A phenylalanine sat in a loop at the centre of this site, with a strand surface on one side and lysine- and arginine-bearing loops nearby. The target was a bacterial SCP2 domain-containing protein, and the binder a 120-residue nanobody. All structures here were modelled, so every effect on binding is a prediction, not a measurement.

Target sequence: MAQMNSIPEEISQFLTQHSGHLDTIPQIINLAFSGERKPEAWHVRIPGKQIVRGFNKAAPVTVMLPHKTWKKLLKKDDNAMWRKALADGQIHIHGDKTATAAFAALFDKNGVAAAAS

Starting nanobody: DVQLVESGGGLVQPGGSLRLSCAASGDDLSYYFLGWYRQAPGKQRELVATIFFTGAANYADSVKGRFTISRDNAKNTVYLQMNSLRPEDTAVYYCNAVDLLNEEDQPEYWGQGTLVTVSS

Predicted complex (target, then binder):
Amino acid sequence: MAQMNSIPEEISQFLTQHSGHLDTIPQIINLAFSGERKPEAWHVRIPGKQIVRGFNKAAPVTVMLPHKTWKKLLKKDDNAMWRKALADGQIHIHGDKTATAAFAALFDKNGVAAAAS
Amino acid sequence: DVQLVESGGGLVQPGGSLRLSCAASGDDLSYYFLGWYRQAPGKQRELVATIFFTGAANYADSVKGRFTISRDNAKNTVYLQMNSLRPEDTAVYYCNAVDLLNEEDQPEYWGQGTLVTVSS
Repeated sequence: MAQMNSIPEEISQFLTQHSGHLDTIPQIINLAFSGERKPEAWHVRIPGKQIVRGFNKAAPVTVMLPHKTWKKLLKKDDNAMWRKALADGQIHIHGDKTATAAFAALFDKNGVAAAAS
Repeated sequence: DVQLVESGGGLVQPGGSLRLSCAASGDDLSYYFLGWYRQAPGKQRELVATIFFTGAANYADSVKGRFTISRDNAKNTVYLQMNSLRPEDTAVYYCNAVDLLNEEDQPEYWGQGTLVTVSS
């Protein structure tokens, strides 16, 4: 049984929660999770859901948020909570204007908002 | 391979200002996570400020509103502007750089430090 709550497993969970809309966002996305120690940097290639450590310079969008906020949002699985975190400035989306808008718009779509837990 | 050299430290009176610089060589730090740490005598090294390649900055509570981190990618240099200095800011200040592009690990580099003394 794999160790739960590793960052790659968390990213995989995120992709699963939004699987019906992954074609609406860029094919390469950088993710950074901040905390009390060094930040954790990753990138994701879509389709294929390849999760790779480190940033990719070809990614048109980079998303940064506190790791504890990321875990809370994953647990809630509720687009309204994602939109609130964006509005409150907890999530920083940087990059190409079209790519940043496309990523942010992911949370305006029908997701698995009613998932148990 | 990356080398970091701090400068700009010195003796300053309480309420004064200093600007620290950290010049990098050996690699282009445009995509690095950069920071300033400090270590006072008899204390552990502590975070002062960090700056992401996007420009997003974070600060220790003790320096918020007084210190500003910035970067100049053309000069491969990171800065710490320190205003309203207090005796408790006395420490050796260290530049830190983390390579966020490295897929195997995220190697971390440190400078040798620059001393800041705040005393009347």

Numbering runs sequentially along each chain, without an antibody scheme. Mutations are always in the nanobody.

## Round 1

Thr54→Gln in CDR2 came with Leu100→Met and Glu103→Asp in CDR3. Thr54 had rested on target His94, and Glu103 on target Val52. Leu100 had lain against target Pro39, Ala41 and Phe55, with a backbone hydrogen bond to Phe55.

Judged against the starting design, the set was predicted to weaken binding. Met100 kept the leucine's contacts, but Gln54 and Asp103 only grazed the target, and binder Gln106 lost its hydrogen bond to the target Ala41 backbone. That loosening may have been the cost.

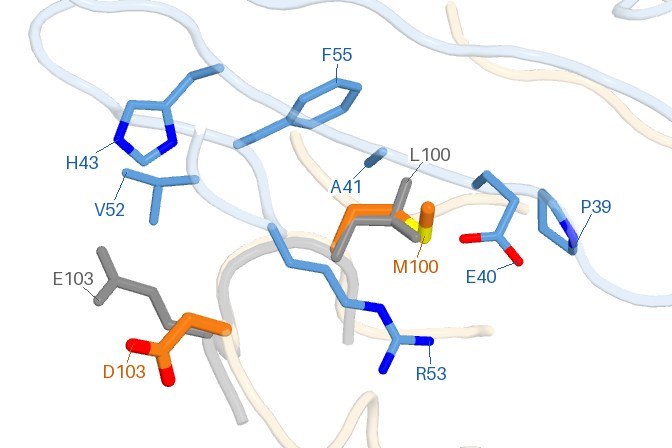
Leu100→Met and Glu103→Asp near target Pro39, Ala41, Val52 and Phe55, with old side chains gray, new ones orange and target residues blue. Throughout, dashed lines are the polar contacts of just the one model drawn; the text follows the consensus of the predictions, so the two can differ.

## Round 2

Glu103→Ser was tried alone, shortening the side chain that lay on target Val52.

Predicted affinity went down. Serine merely brushed target Val52, Arg53 and Gly54, so the glutamate's reach or charge probably contributed something.

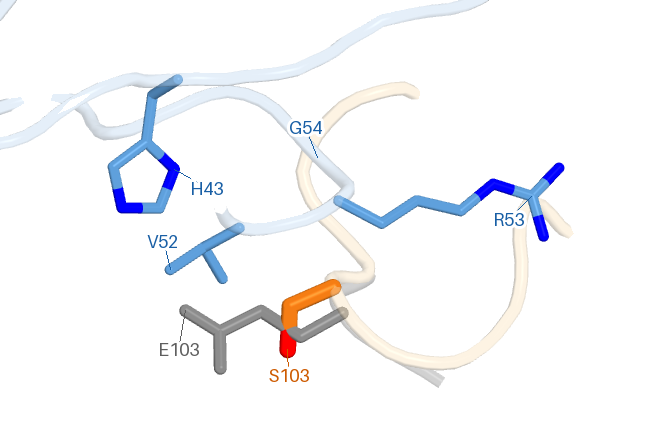
Glu103→Ser beside target Val52, Arg53 and Gly54.

## Round 3

CDR3 received Val98→Gln, Leu101→Gln, Asn102→Thr and Asp105→Tyr. Val98 had contacted target Lys38, and Leu101 target Phe55 and Lys57. The other two had made little or no contact.

The modelled interface was far worse than the current lead's, with no reliable placement of the nanobody. Making two hydrophobic contact residues polar was a plausible cause.

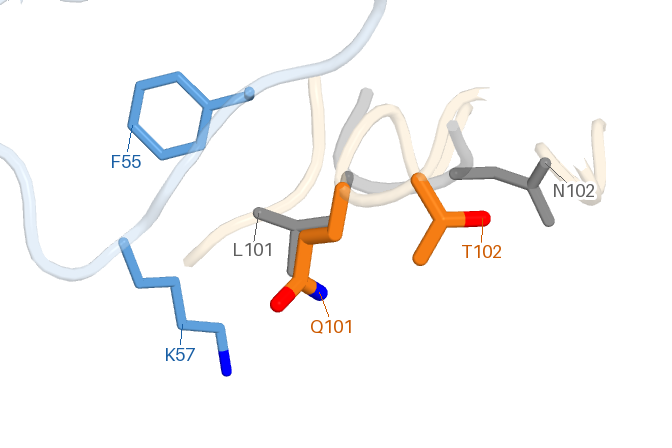
Leu101→Gln and Asn102→Thr near target Phe55 and Lys57.

## Round 4

Tyr31→Leu in CDR1 joined Leu100→Phe and Asn102→Tyr. Tyr31 had leaned on target Lys57, Leu100 had sat among target Pro39, Ala41 and Phe55, and Asn102 had skimmed target Arg53 and Gly54.

Expected binding was greatly diminished, and no convincing complex emerged. A rigid ring may not have fitted the leucine's space, though the other mutations could also have been responsible.

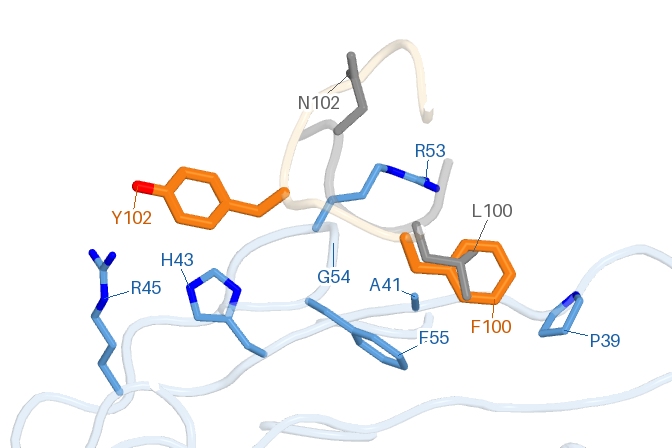
Leu100→Phe and Asn102→Tyr near target Pro39, Ala41, Arg53 and Phe55.

## Round 5

Phe52→Tyr in CDR2 came with Leu101→Trp and Asn102→Asp. Phe52 had contacted target Ala32, Phe55 and Met64. Leu101 had touched target Phe55 and Lys57, while Asn102 was peripheral.

Against the current lead, these were predicted to improve binding, and all three were carried forward. Tyr52 exchanged target Phe55 for Pro39, Trp101 added target Asn56, and binder Thr54 gained target Met64. The broad indole plausibly covered the loop better than leucine, although this round could not divide the credit.

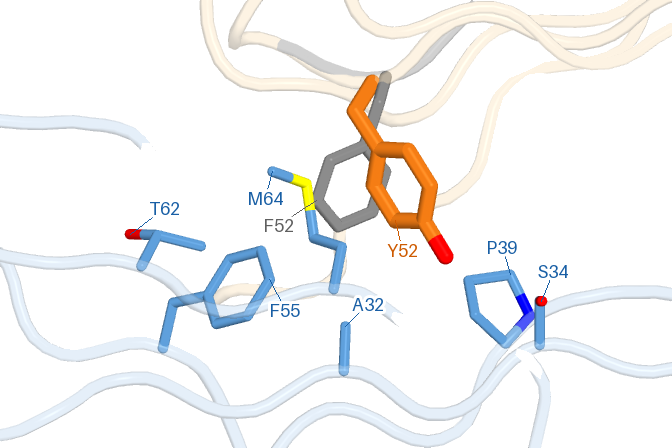
Phe52→Tyr among target Ala32, Pro39, Phe55 and Met64.

## Round 6

The mutations were Thr54→Ser, Leu100→Ile, Glu103→Arg and Gln106→Pro. Thr54 had lain on target Met64 and His94, Leu100 by target Phe55, and Glu103 at the rim. Gln106 had hydrogen-bonded with target Lys38 and Ala41 and rested on target Arg53.

Predicted affinity fell sharply, and the model found no dependable binding position. Proline lacks both a backbone NH and glutamine's amide, so it may have disrupted those bonds. Arginine also brought positive charge near target Arg53.

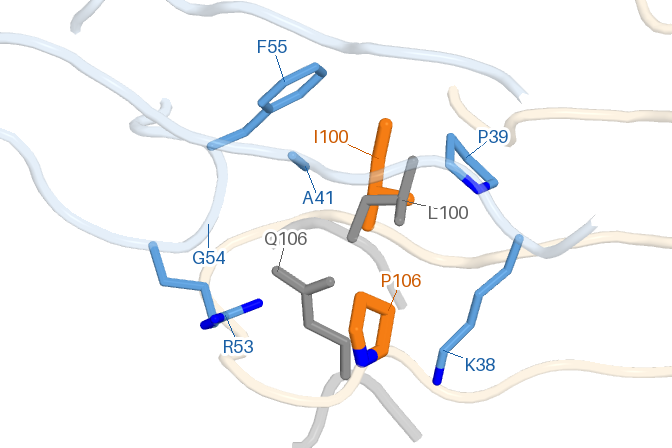
Leu100→Ile and Gln106→Pro near target Lys38, Ala41, Arg53 and Phe55.

## Round 7

Thr54→Val, Trp101→Arg and Asp105→Phe were combined. Thr54 had touched target Met64 and His94, Trp101 had covered target Phe55 through Lys57, and Asp105 had grazed target Lys38.

The computed interface was much poorer, with no settled arrangement. Adding a positive charge and removing a negative one, each beside a target lysine, was a likely problem.

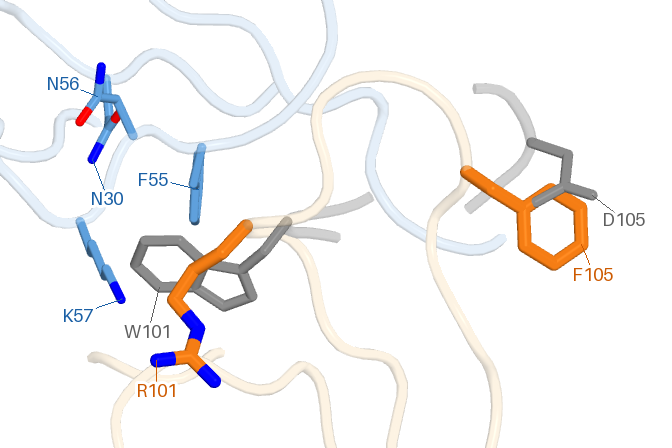
Trp101→Arg and Asp105→Phe, with target Phe55, Asn56 and Lys57.

## Round 8

Tyr52→Phe, Ala56→Gly and Trp101→Phe each trimmed a side chain. Tyr52 had contacted target Ala32, Pro39 and Met64, Ala56 target His92, and Trp101 the target's Phe55 loop.

Modelled binding was diminished. Phe101 kept the tryptophan's partners, but Phe52 shifted from target Pro39 toward Phe55 and Thr62. Gly56 lost its contact, and binder Thr54 left target Met64, suggesting that CDR2 sat less snugly.

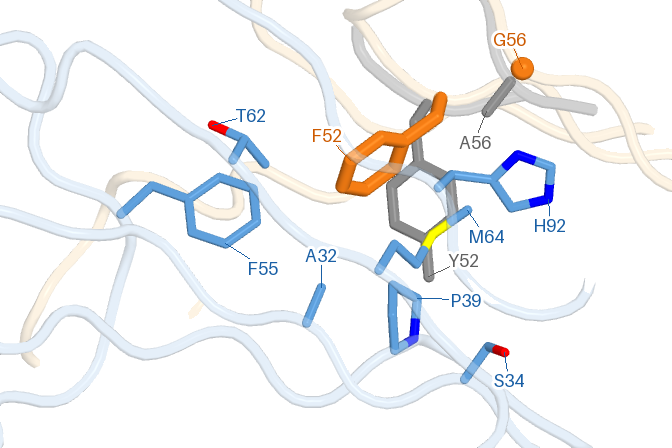
Tyr52→Phe and Ala56→Gly near target Ala32, Pro39, Met64 and His92.

## Round 9

Phe53→Tyr added a hydroxyl to the CDR2 ring that lay against target Phe55 and Thr62.

This mutation was predicted to strengthen binding and joined the current lead. Tyr53 kept the ring contacts and formed a hydrogen bond to target Thr62. With nothing else mutated, that bond was the likeliest explanation: a polar partner was engaged without sacrificing packing.

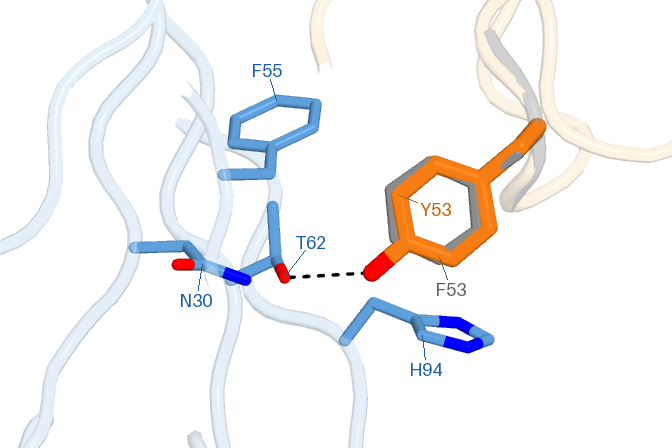
Phe53→Tyr beside target Phe55 and Thr62.

## Round 10

Tyr52→Arg replaced the ring resting on target Ala32 and Met64.

Expected affinity dropped steeply, and the nanobody could not be placed with confidence. This nonpolar patch probably offered little to compensate for burying a charge.

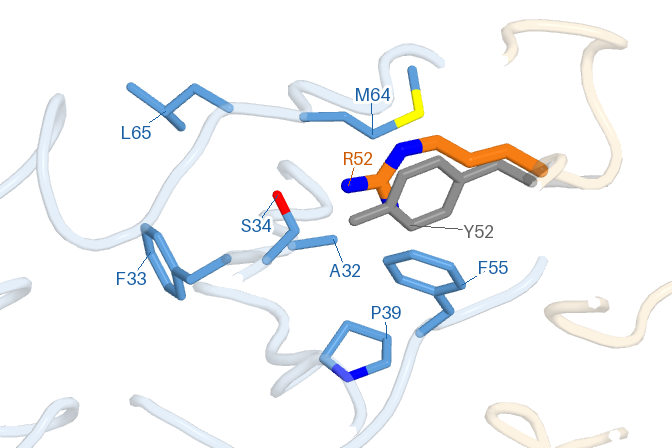
Tyr52→Arg, laid onto the earlier design's pose, near target Ala32, Pro39 and Met64.

## Round 11

Tyr52→Phe, this time alone, removed only the hydroxyl from the ring on target Ala32 and Met64.

The predicted interface was far worse than the current lead's. Yet Phe52 still touched both residues, plus target Pro39 and Phe55. The hydroxyl evidently mattered to the prediction, but the contacts did not explain why.

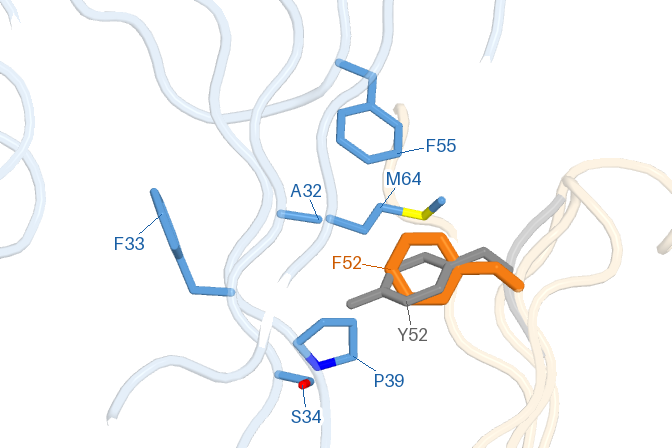
Tyr52→Phe among target Ala32, Pro39, Phe55 and Met64.

## Round 12

Glu103→Ser was retried on the current lead, where the glutamate only skimmed target His43, Val52 and Arg53.

Computed binding was again diminished. Ser103 kept just a glancing contact with target Arg53. So small a change in contacts did not clearly account for the result.

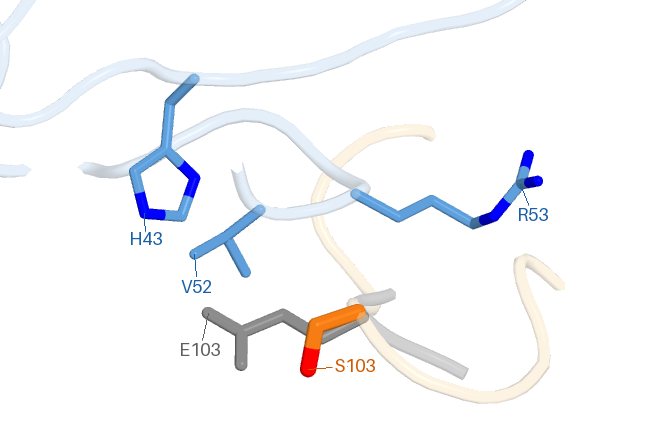
Glu103→Ser near target His43, Val52 and Arg53.

## Round 13

Ala57→Thr in CDR2 accompanied Asn96→Leu, Glu103→Thr and Glu104→Asp in CDR3. Ala57 and Asn96 had no consistent target contact, and both glutamates had lightly touched the region around target Arg53.

Compared with the current lead, the set was predicted to bind better, and all four were kept. The new side chains hardly met the target, but binder Glu108 now lay against target Lys38 and formed a salt bridge with it. The gain may have come indirectly, through the way CDR3 sat. It also showed that a design could improve without an acid at binder position 103.

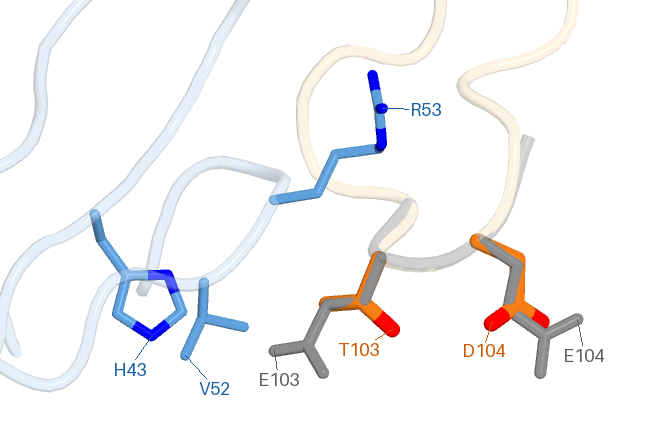
Glu103→Thr and Glu104→Asp near target His43, Val52 and Arg53.

## Round 14

Phe33→Asp in CDR1 came with Tyr53→Gln and Asp102→Lys. Binder Phe33 had rested on target Pro39, Tyr53 had engaged target Phe55 and Thr62, and Asp102 had brushed target Gly54.

Predicted affinity was far lower, with no trustworthy complex. Losing two aromatic rings probably removed too much nonpolar packing, and the charge reversal may have added to the damage.

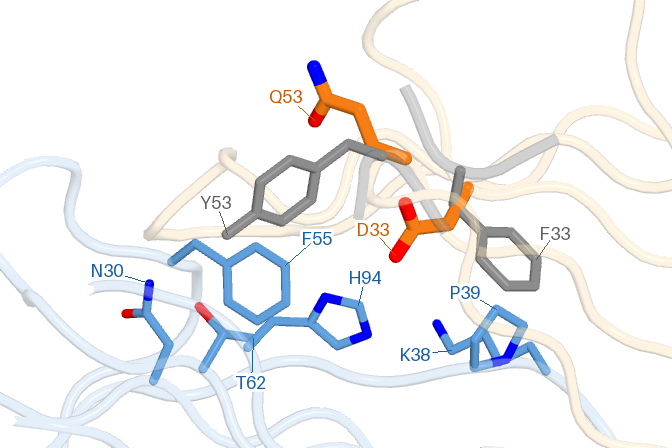
Tyr53→Gln and Phe33→Asp near target Pro39, Phe55 and Thr62.

## Round 15

Phe33→Ile, Ala56→Gly and Val98→Phe altered contacts in each CDR. Binder Phe33 had touched target Pro39, Ala56 target Met64 and His92, and Val98 target Lys38.

The modelled interface was much worse, and the nanobody's position became uncertain. Preserving hydrophobicity at binder positions 33 and 98 had not been enough, perhaps because shape mattered there or because the alanine's methyl was missed.

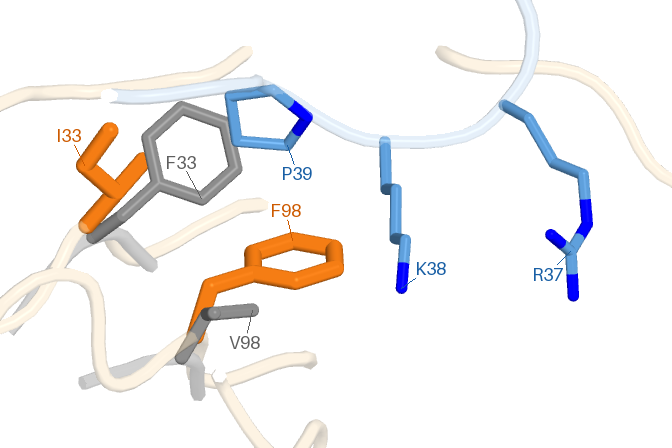
Val98→Phe and Phe33→Ile near target Arg37, Lys38 and Pro39.

## Round 16

Tyr52→Leu, Thr54→Met and Trp101→Phe went in together. Tyr52 had spanned target Ala32, Pro39 and Met64, Thr54 had met target Met64 and His94, and Trp101 had covered the target's Phe55 loop.

Expected binding was diminished. Leu52 reached only target Met64, Met54 lay on target Thr62 and His94, and Phe101 kept the same partners. Binder Gln106 lost its hydrogen bonds. New CDR1 contacts with target Lys38 and Lys57 apparently did not offset the losses.

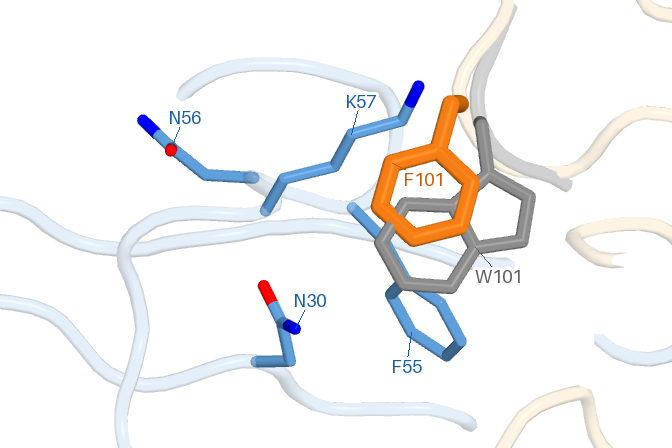
Trp101→Phe beside target Phe55, Asn56 and Lys57.

## Round 17

The mutations were Tyr52→His, Thr54→Val, Asp104→Ala and Glu108→Ala. Tyr52 and Thr54 had covered the patch around target Met64, Asp104 had grazed target Arg53, and Glu108 had formed salt bridges with target Arg37 and Lys38.

Against the current lead, weaker binding was predicted. Val54 preserved the threonine's contacts, but His52 touched only target Met64. The salt bridges vanished, as did binder Tyr53's bond to target Thr62. New backbone hydrogen bonds, including one from Ala104 to target Arg53, seemed insufficient compensation.

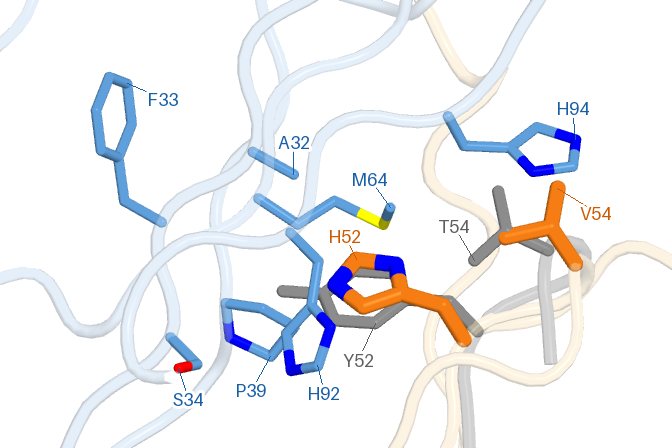
Tyr52→His and Thr54→Val near target Ala32, Pro39, Met64 and His94.

## Round 18

Phe33→Tyr, Tyr52→Ile, Tyr53→Trp and Leu100→Ile changed the centre of the interface. Binder Phe33, Tyr52 and Leu100 had all touched target Pro39, while Tyr53 and Leu100 had contacted target Phe55.

Predicted affinity fell a long way, and the nanobody bound in a different orientation. Trp53 took over Tyr52's former patch, while Tyr33, Ile52 and Ile100 gathered around target Met64. None of the four lay on target Phe55, suggesting that the original fit depended on particular side-chain shapes.

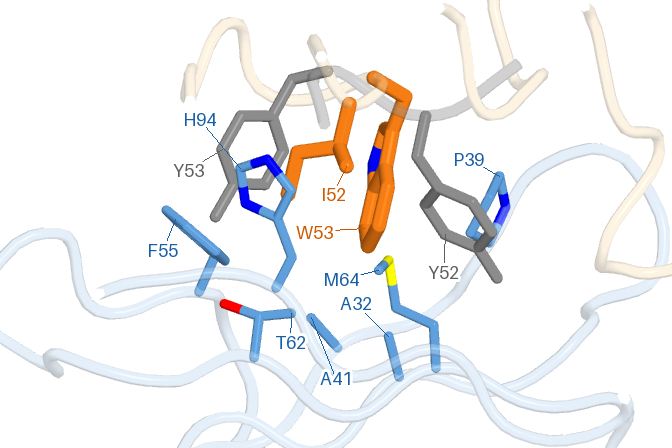
Tyr52→Ile and Tyr53→Trp with target Ala32, Pro39, Thr62 and Met64.

## Round 19

Tyr53→Asn, Thr54→Asn, Trp101→Leu and Asp105→Gln were combined. Tyr53 and Trp101 had both contacted target Phe55, Thr54 had lain on target Met64 and His94, and Asp105 had skimmed target Lys38.

The computed interface was far poorer, with no credible binding mode. Removing both rings from around target Phe55 was a likely cause.

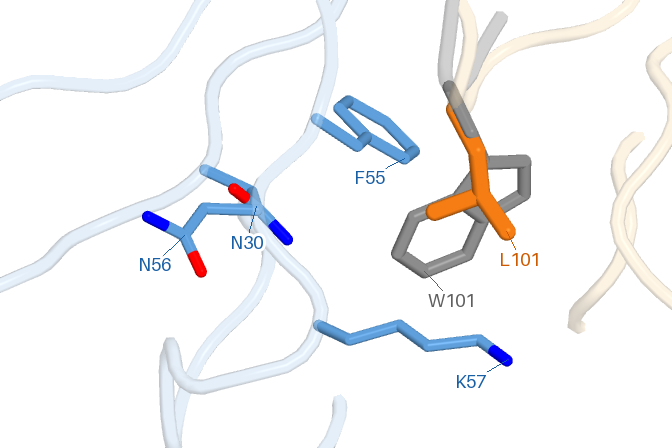
Trp101→Leu beside target Phe55, Asn56 and Lys57.

## What this target wanted

The best design came from round 13 and was predicted, with a confidently modelled interface, to bind far better than the start. It carried Phe52→Tyr, Phe53→Tyr, Ala57→Thr, Asn96→Leu, Leu101→Trp, Asn102→Asp, Glu103→Thr and Glu104→Asp.

Final nanobody: DVQLVESGGGLVQPGGSLRLSCAASGDDLSYYFLGWYRQAPGKQRELVATIYYTGATNYADSVKGRFTISRDNAKNTVYLQMNSLRPEDTAVYYCLAVDLWDTDDQPEYWGQGTLVTVSS

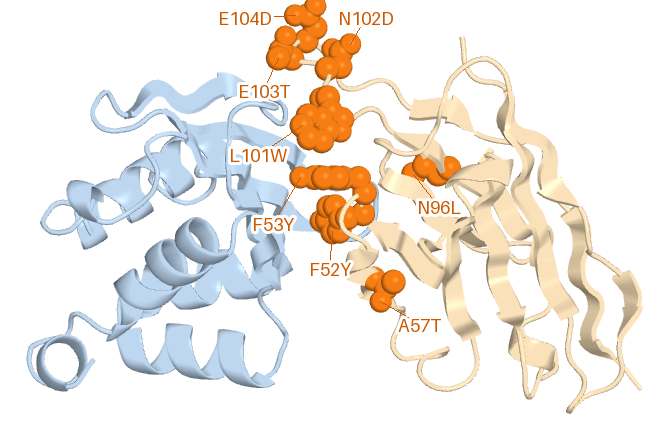
The final complex, with the target pale blue, the binder pale orange and side chains that differ from the start as orange spheres.

The predictions favored close packing around target Phe55, supplied by binder Tyr53, Leu100 and Trp101, with Leu100 also bonding backbone to backbone. Single mutations gave the firmest support to two binder tyrosines: Tyr53, whose hydroxyl reached target Thr62, and Tyr52, over target Ala32, Pro39 and Met64.

The remaining preferences rested on combined mutations and were less certain. They pointed to an aromatic Phe33 on target Pro39, compact Thr54 and Ala56 against target Met64, His92 and His94, and a small hydrophobic Val98 on target Lys38. Binder Gln106 provided hydrogen bonds, and Glu108 an acid facing target Arg37 and Lys38.

The predictions disfavored arginine or phenylalanine at binder position 52 and serine at 103. More tentatively, they argued against reshaping Leu100, making the hydrophobic contacts polar, or adding positive charge beside the target's lysines and arginines.